# Side-chain changes in a minibinder against a nuclease A inhibitor-like protein

Acidic loops pose a chemical problem for a binder: their carboxylates and backbone groups are well solvated, and any water displaced must be paid for with suitable partners. This site, on a bacterial nuclease A inhibitor-like protein, mixes such groups with nonpolar side chains. All structures and binding outcomes here come from computation, not measurement.

Target sequence: MNGIDQLKKSSEGLLWISEANYPFEIFTWDNTDILTSALVLKRAGYPPDTPIEVQTLDQFFAPATTEEDWHNEAEKAQVKQYQALEQTLSDCLTDIQVYRLGSTTIDIYIAGKTAEGTVAGLSTKVVET

Starting binder: SERERLLLAGRLFDEYLRARREGRPMRASPEEYALFREFKEEYSFEEMVAALRAYRRARRAAR

Structure prediction before any mutation:
Amino acid sequence: MNGIDQLKKSSEGLLWISEANYPFEIFTWDNTDILTSALVLKRAGYPPDTPIEVQTLDQFFAPATTEEDWHNEAEKAQVKQYQALEQTLSDCLTDIQVYRLGSTTIDIYIAGKTAEGTVAGLSTKVVET
Amino acid sequence: SERERLLLAGRLFDEYLRARREGRPMRASPEEYALFREFKEEYSFEEMVAALRAYRRARRAAR
Repeated sequence: MNGIDQLKKSSEGLLWISEANYPFEIFTWDNTDILTSALVLKRAGYPPDTPIEVQTLDQFFAPATTEEDWHNEAEKAQVKQYQALEQTLSDCLTDIQVYRLGSTTIDIYIAGKTAEGTVAGLSTKVVET
Repeated sequence: SERERLLLAGRLFDEYLRARREGRPMRASPEEYALFREFKEEYSFEEMVAALRAYRRARRAAR
């Protein structure tokens, strides 16, 4: 099973939780350009002056991958699913950064480099009002 | 009261979502964690969002 297939399988059925819940989508970009905020904005179709924030993979996933004593059994199972997804991303991609594009309805790009040197990863959306 | 319970659910959900946005643990007392767990079992996601909106309206009115 190749890296993209592993990402698809690991992300299938998961929703990222915010003020609205969105699934993950696979993206691949046919290039070997250096992964930068400017590249992400360009490929996502945003103007270059669009607000963008960058965080690490661990920072993005921390609230979903941390088991708490107050979690019920379903929530503990979800923590394991998110932990597996984060591990799959780390196994399949190098130099991962999480890009947050825009405000209010924010496009999330979890982007890294494949073994072939192309940029790929997962995207989702969050709503923060 | 039912309204006080709704506003508490909204406040806890607001903190939950804020903590996720900021990449930090939810900050709550042990009693608040237990109530939040109860609310998540009692309310649908849509009801929790409605509680959040009610809490935010009440917070703005109190300023």

The binder has 63 residues and meets the target mainly through three helices and a loop. Each step changes the best design so far, called the parent. Changed residues always belong to the binder, and their contact partners to the target.

## Step 1: Tyr16Lys, Arg20Lys and Arg21Ser

In the first helix, Tyr16 rests on target Trp70, Arg20 hydrogen-bonds to the Ile17 backbone and touches Pro63, and Arg21 lies against Glu128. With all three replaced, predicted affinity falls sharply. No reliable pose emerges, so the loss cannot be traced to a particular contact.

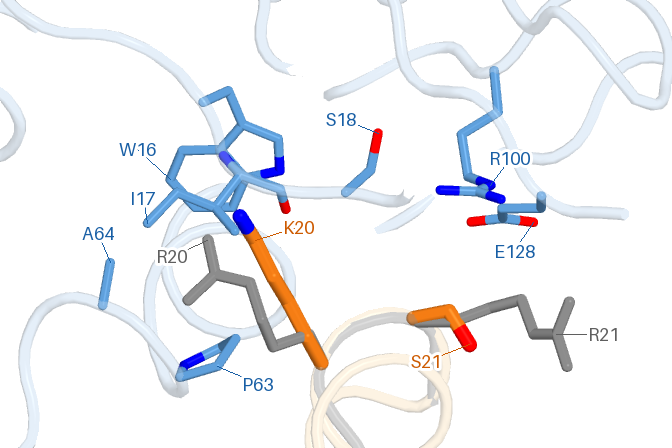
Arg20Lys and Arg21Ser are overlaid on the parent's pose near target Ile17, Pro63 and Glu128, with old side chains gray, new ones orange and target residues blue. Dashes in these pictures mark polar contacts in a single prediction; the text counts only contacts that most of the models share.

## Step 2: Leu17Asn, Arg37Asn and Phe45Thr

These changes span all three helices. Leu17 touches target Ser18 and Glu19, Arg37 meets Asn72, and Phe45 covers Glu19 through Asn21. Predicted affinity falls far below the parent's, and the binder's placement becomes uncertain. Small polar side chains may leave too little surface against the loops.

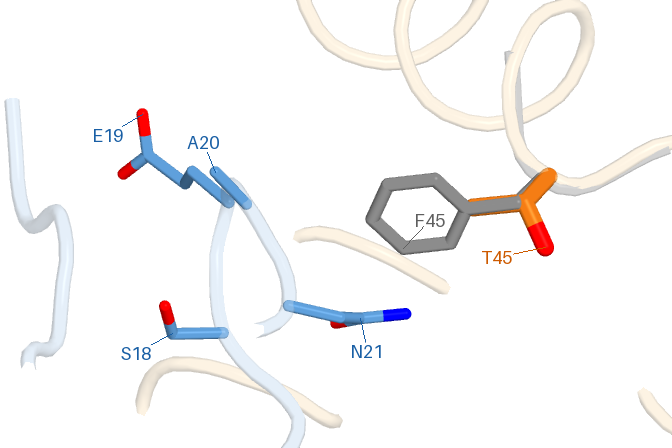
Phe45Thr is overlaid on the parent's pose beside target Ser18 through Asn21.

## Step 3: Leu17Tyr and Tyr33Trp

Leu17, against target Ser18 and Glu19, and Tyr33, against Trp70, both grow larger. The result is a steep fall in predicted affinity. Crowding is plausible, but there is no dependable pose in which to check it.

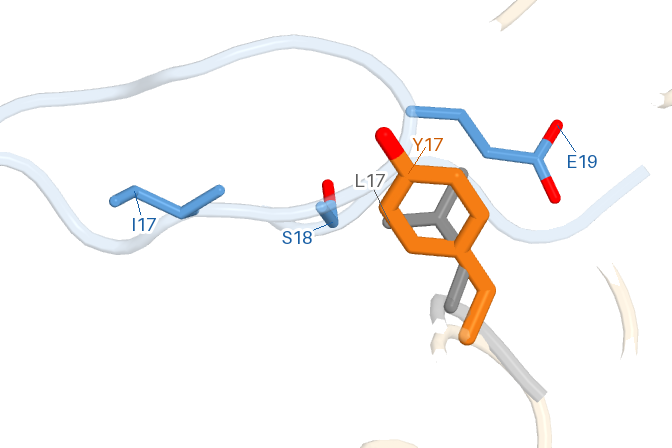
Leu17Tyr is shown with target Ile17, Ser18 and Glu19.

## Step 4: Arg21Thr and Arg37His

Arg21 contacts target Glu128, and Arg37 contacts Asn72. Replacing both makes predicted affinity fall heavily, again without a trustworthy pose. Losing long cations beside an acidic surface could be responsible. The starting design remains the parent.

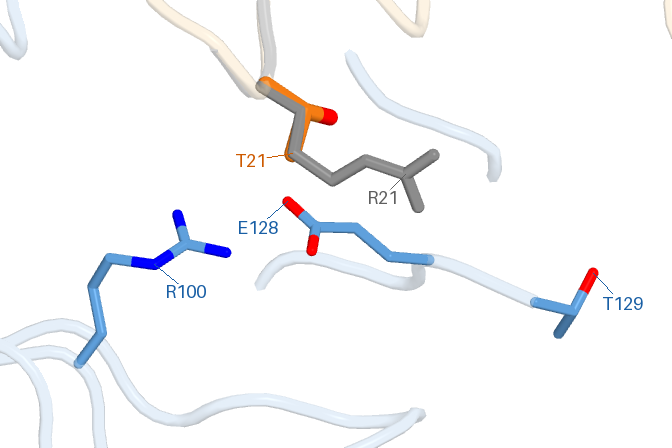
Arg21Thr is overlaid on the parent's pose near target Arg100, Glu128 and Thr129.

## Step 5: Phe45His and Arg56His

In the third helix, Phe45 lies over target Glu19 through Asn21, while Arg56 forms a salt bridge with Glu19 and a hydrogen bond to Thr129. Predicted affinity falls. His45 hydrogen-bonds to the backbone of Ser18 and Glu19, but His56 has no lasting partner. The lost charge pair may outweigh the new bonds.

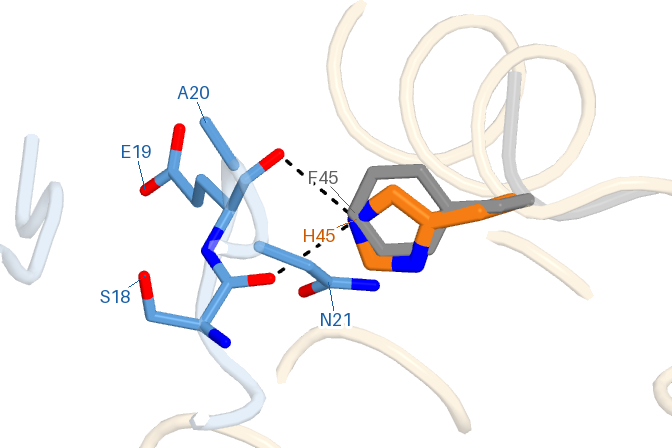
Phe45His is shown against target Ser18 through Asn21.

## Step 6: Gly23Arg and Phe45His

Gly23, in the binder's loop, has no stable contact, and Phe45 again starts over target Glu19 through Asn21. Predicted affinity rises, and both changes are carried forward.

Arg23 reaches target Gln59. His45 hydrogen-bonds to Asn21 as well as the Ser18 and Glu19 backbone, and binder Arg20 settles against Ile17. Histidine probably suits this loop because it offers polar atoms on a flat ring, although its contribution is not separated from that of Arg23.

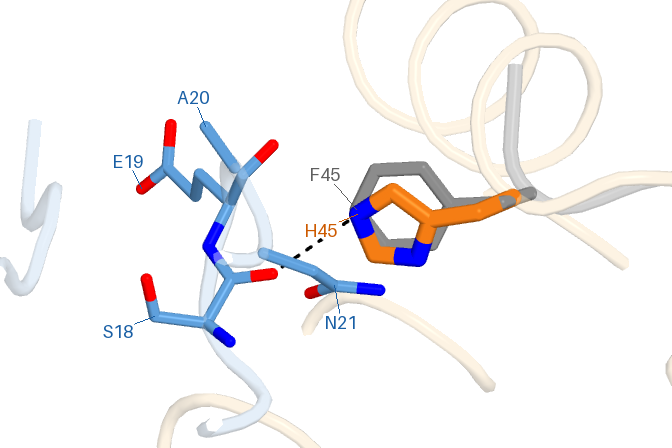
Phe45His is shown beside target Ser18, Glu19, Ala20 and Asn21.

## Step 7: Met26Phe, Ala51Phe and Leu52Arg

Met26 rests on target Trp70, Ala51 has no regular partner, and Leu52 touches Glu19. Predicted affinity holds about level, so the parent stays.

Phe26 keeps the Trp70 contact, and Phe51 finds none. Arg52 forms a salt bridge with target Glu19 and hydrogen bonds with Thr129, but binder Arg56 loses those same partners. One arginine appears to substitute for the other.

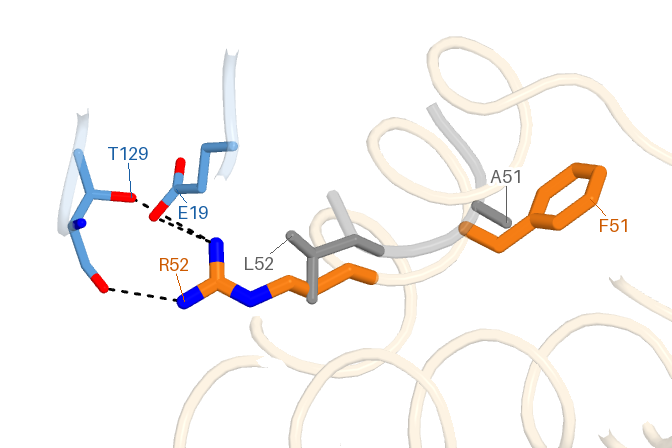
Leu52Arg and Ala51Phe are shown with target Glu19 and Thr129.

## Step 8: Tyr33Ser, Arg37Lys and Leu52Arg

In the second helix, Tyr33 leans on target Trp70, while Arg37 now bonds to its backbone and touches both it and Asn72. Leu52 lies against Glu19. Together the changes bring a rise in predicted affinity, and this variant becomes the parent.

Ser33 only grazes Trp70, and Lys37 keeps the packing without the hydrogen bond. Arg52 again takes over from Arg56, and binder Tyr16 gains contact with target Ile17. Since the arginine exchange came with no net gain in step 7, reduced bulk around Trp70 may be what helps.

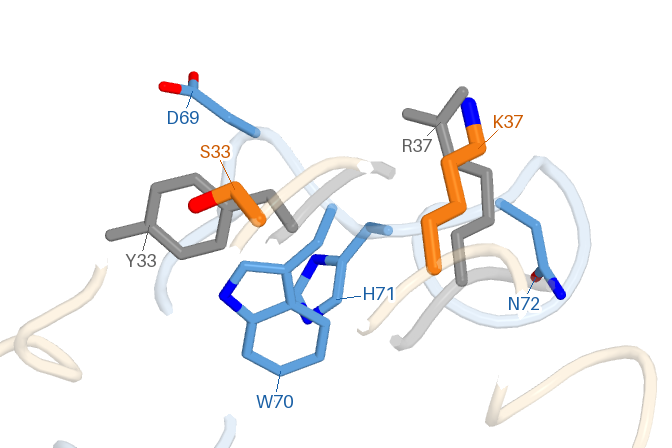
Arg37Lys and Tyr33Ser are shown around target Asp69 through Asn72.

## Step 9: Arg20Gln, Arg21Gln and Arg23Ser

Arg20 holds target Ile17 and Pro63, Arg21 touches Glu128 and bonds to the Thr129 backbone, and Arg23 lies on Gln59 and Pro63. Predicted affinity falls a long way.

Gln20 preserves the backbone bond to Ile17, but Gln21 loses the one to Thr129, and Ser23 only brushes the target. With several contacts surviving, the removal of positive charge is a likely contributor.

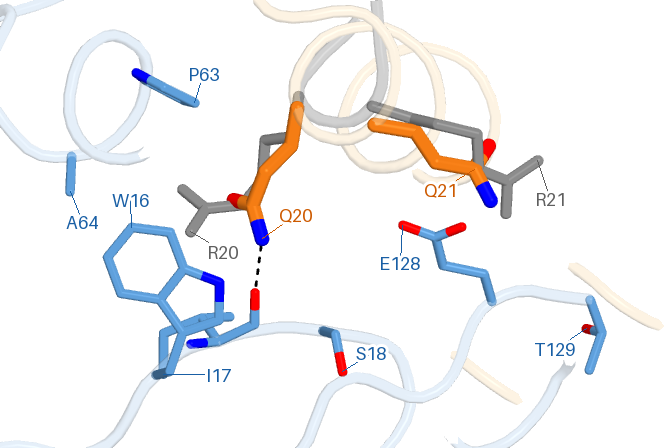
Arg20Gln and Arg21Gln are shown near target Ile17, Pro63, Glu128 and Thr129.

## Step 10: Lys40Phe, Glu41Asp and Arg56Gln

Lys40 lies along target Trp70 and pairs with Glu75, whereas Glu41 and Arg56 only skim Asn72 and Thr129, respectively. Here predicted affinity falls. Asp41 gains a hydrogen bond to Asn72, and Gln56 has no stable partner. Phe40 touches Trp70 and Glu75 but cannot balance the carboxylate's charge, which may explain the loss.

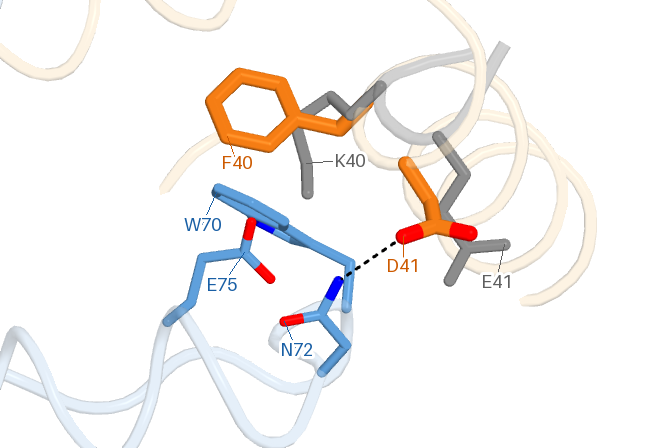
Lys40Phe and Glu41Asp are shown with target Trp70, Asn72 and Glu75.

## Step 11: Leu12Ile, Met26Phe and Ala54Glu

Of these residues, only Met26 consistently touches the target, at Trp70. Predicted affinity rises, and all three changes pass into the new parent.

Phe26 packs against Trp70 and adds a hydrogen bond through its own backbone. Binder Arg23 and Arg27 form salt bridges with target Glu53 and Glu68, respectively, and Ser33 meets Asp69. The binder's loop seems better seated. Yet Phe26 was also present in the neutral step 7, and Ile12 and Glu54, which make no lasting contact, could act indirectly.

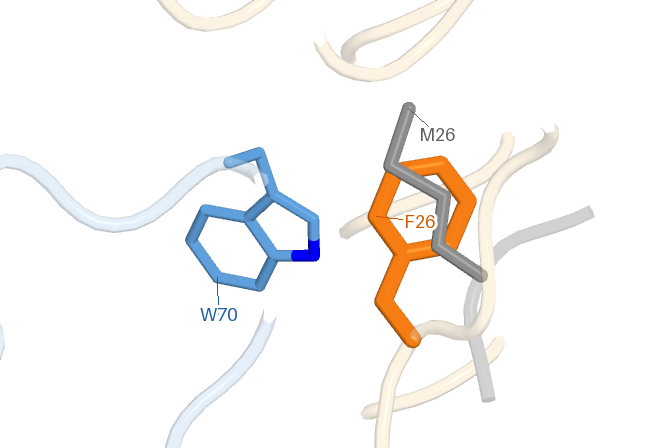
Met26Phe is shown against target Trp70.

## Step 12: Phe36Trp and His45Ser

Phe36 borders target Trp70, and His45 hydrogen-bonds to Ser18, Glu19 and Asn21. A large fall in predicted affinity follows.

Trp36 adds a hydrogen bond to Glu75, but Ser45 loses touch with the target. The pose shifts, costing binder Tyr16 its packing and Arg20 its backbone bond. Serine is probably too short to hold this loop, and the larger ring may also displace the binder.

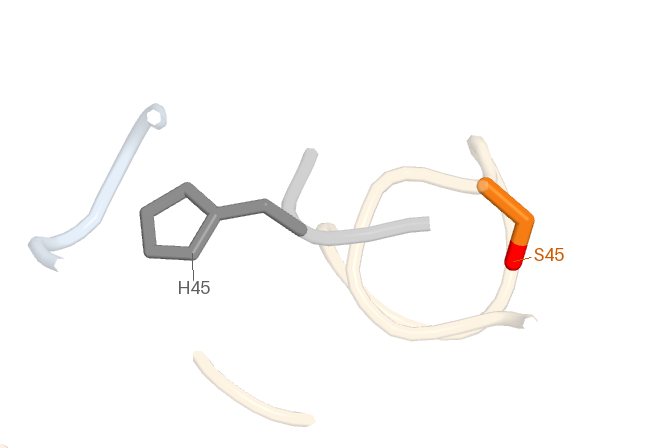
His45Ser is shown with the old binder laid onto the new pose, where no target residue is close enough to be drawn.

## Step 13: Arg23Glu, Arg52Leu and Arg56Lys

Arg23 pairs with target Glu53, though near the like-charged Arg100. Arg52 binds Glu19 and Thr129, and Arg56 grazes Thr129. Predicted affinity falls relative to the parent.

Glu23 hydrogen-bonds to Gln55, Leu52 touches Glu19, and Lys56 bonds to the Thr129 backbone. These contacts apparently fail to make up for the salt bridges lost at Glu53 and Glu19.

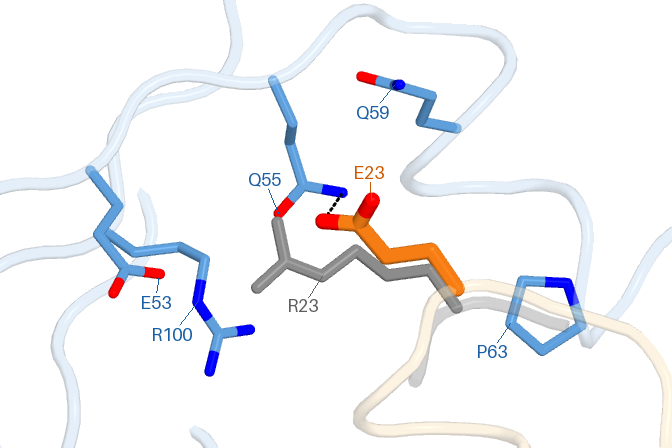
Arg23Glu is shown among target Glu53, Gln55, Gln59, Pro63 and Arg100.

## Step 14: Glu4Ala, Ser33Lys and Lys40Arg

Glu4 has no regular partner, and Ser33 touches target Asp69 and Trp70. Lys40 lies along Trp70, bonds to its backbone and pairs with Glu75. Despite the added positive charge, predicted affinity falls steeply.

Arg40 keeps the salt bridge but not the backbone bond, and Lys33 touches only Trp70. Binder Phe26 loses its hydrogen bond and Arg27 its salt bridge, suggesting that larger side chains unseat the loop.

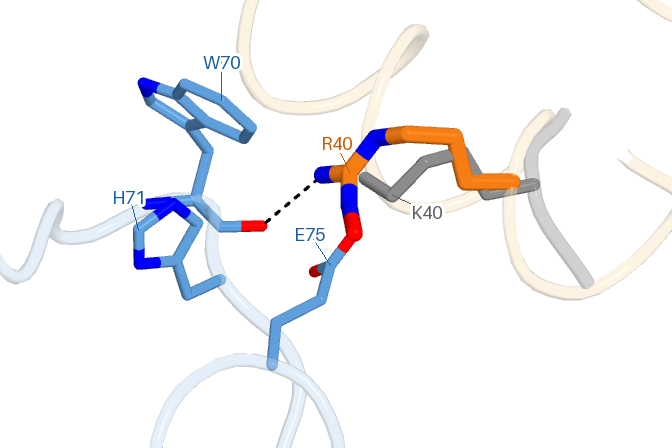
Lys40Arg is shown with target Trp70, His71 and Glu75.

## Step 15: Phe26Ile, Lys37Tyr and Arg52Gln

Phe26 and Lys37 both contact target Trp70, Phe26 also through a backbone hydrogen bond, while Arg52 holds Glu19 and Thr129. The fall in predicted affinity is large.

Tyr37 spreads across Trp70, His71 and Asn72, but Ile26 lacks the hydrogen bond and Gln52 disengages. The salt bridges to target Glu53 and Glu68 also disappear. Extra packing seems a poor exchange for these polar links.

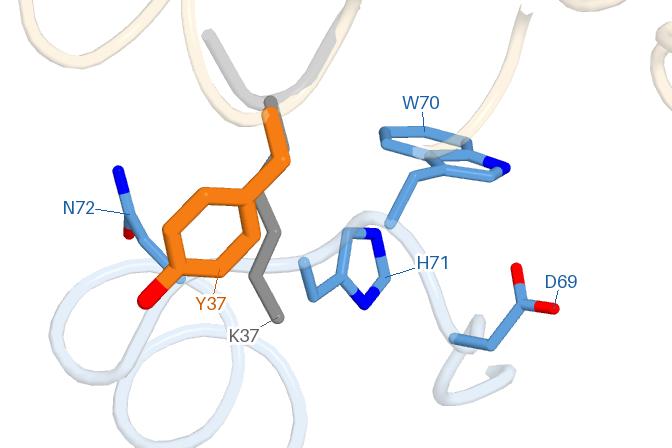
Lys37Tyr is shown beside target Asp69 through Asn72.

## Step 16: Ser33Leu and Lys40Arg

Ser33 sits against target Asp69 and Trp70, and Lys40 links Trp70 with Glu75. Predicted affinity falls markedly.

Arg40 retains both the backbone bond and the salt bridge, while Leu33 loses Asp69. As in step 14, the polar links of binder Phe26 and Arg27 break. Bulk at position 33 is a plausible cause, but both variants also carry Arg40, which could be equally responsible.

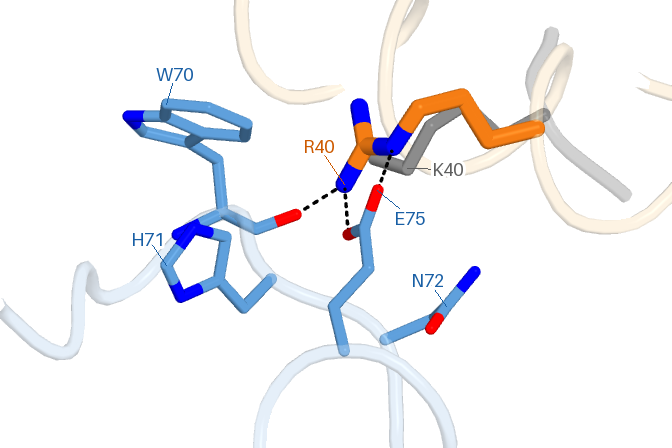
Lys40Arg is shown near target Trp70, His71, Asn72 and Glu75.

## Step 17: Arg24Ile, Pro25Met and Phe36Tyr

In the binder's loop, Arg24 brushes target Pro63, and Pro25 brushes Ala62, Pro63 and Glu68. Phe36 rests on Trp70. Predicted affinity falls well below the parent's, by a wide margin.

Ile24 has no stable partner, Met25 grazes Glu68, and Tyr36 stays on Trp70. These small local differences explain little, but Phe26 and Arg27 again lose their polar links. Proline's rigidity may help to shape the loop.

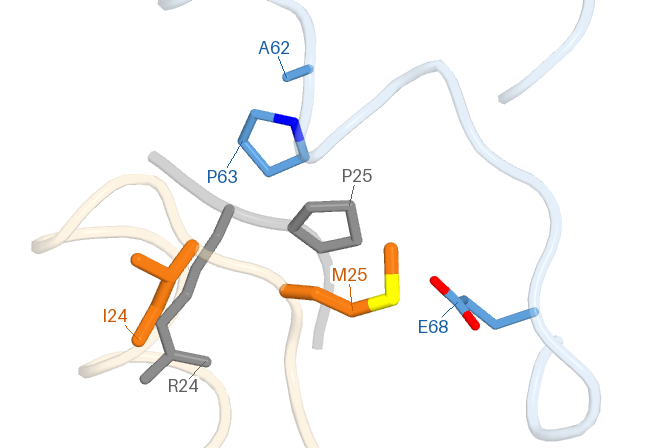
Pro25Met and Arg24Ile are shown near target Ala62, Pro63 and Glu68.

## What the target asks of a binder

The best design comes from step 11, with a confidently modelled interface and predicted affinity far above that of the start. It carries Leu12Ile, Gly23Arg, Met26Phe, Tyr33Ser, Arg37Lys, Phe45His, Leu52Arg and Ala54Glu.

Final binder: SERERLLLAGRIFDEYLRARRERRPFRASPEESALFKEFKEEYSHEEMVAARREYRRARRAAR

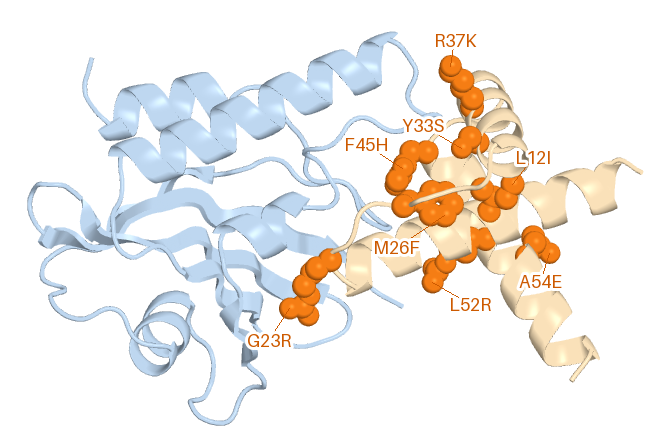
The final complex is shown with the target pale blue, the binder pale orange and side chains that differ from the start as orange spheres.

Because changes always came in groups, preferences at single positions remain inferences. The predictions favor enclosing target Trp70 with aromatic rings at binder positions 16, 26 and 36, lysines at 37 and 40, and a small serine at 33. Around this center they favor cations that reach particular target carboxylates: Arg23 to Glu53, Arg27 to Glu68, Lys40 to Glu75 and Arg52 to Glu19. The target's Ile17 to Asn21 loop appears to want backbone hydrogen bonds from binder Arg20 and His45, with Leu17 packed alongside and Arg21 lying against target Glu128.

The same predictions argue against stripping these positive charges, shortening the side chain at 45, adding bulk at 33, 36, 37 or 40, and replacing the loop's Arg24 and Pro25 together. A new contact is not enough to recommend a change, since several variants gain one while losing others and fall in predicted affinity.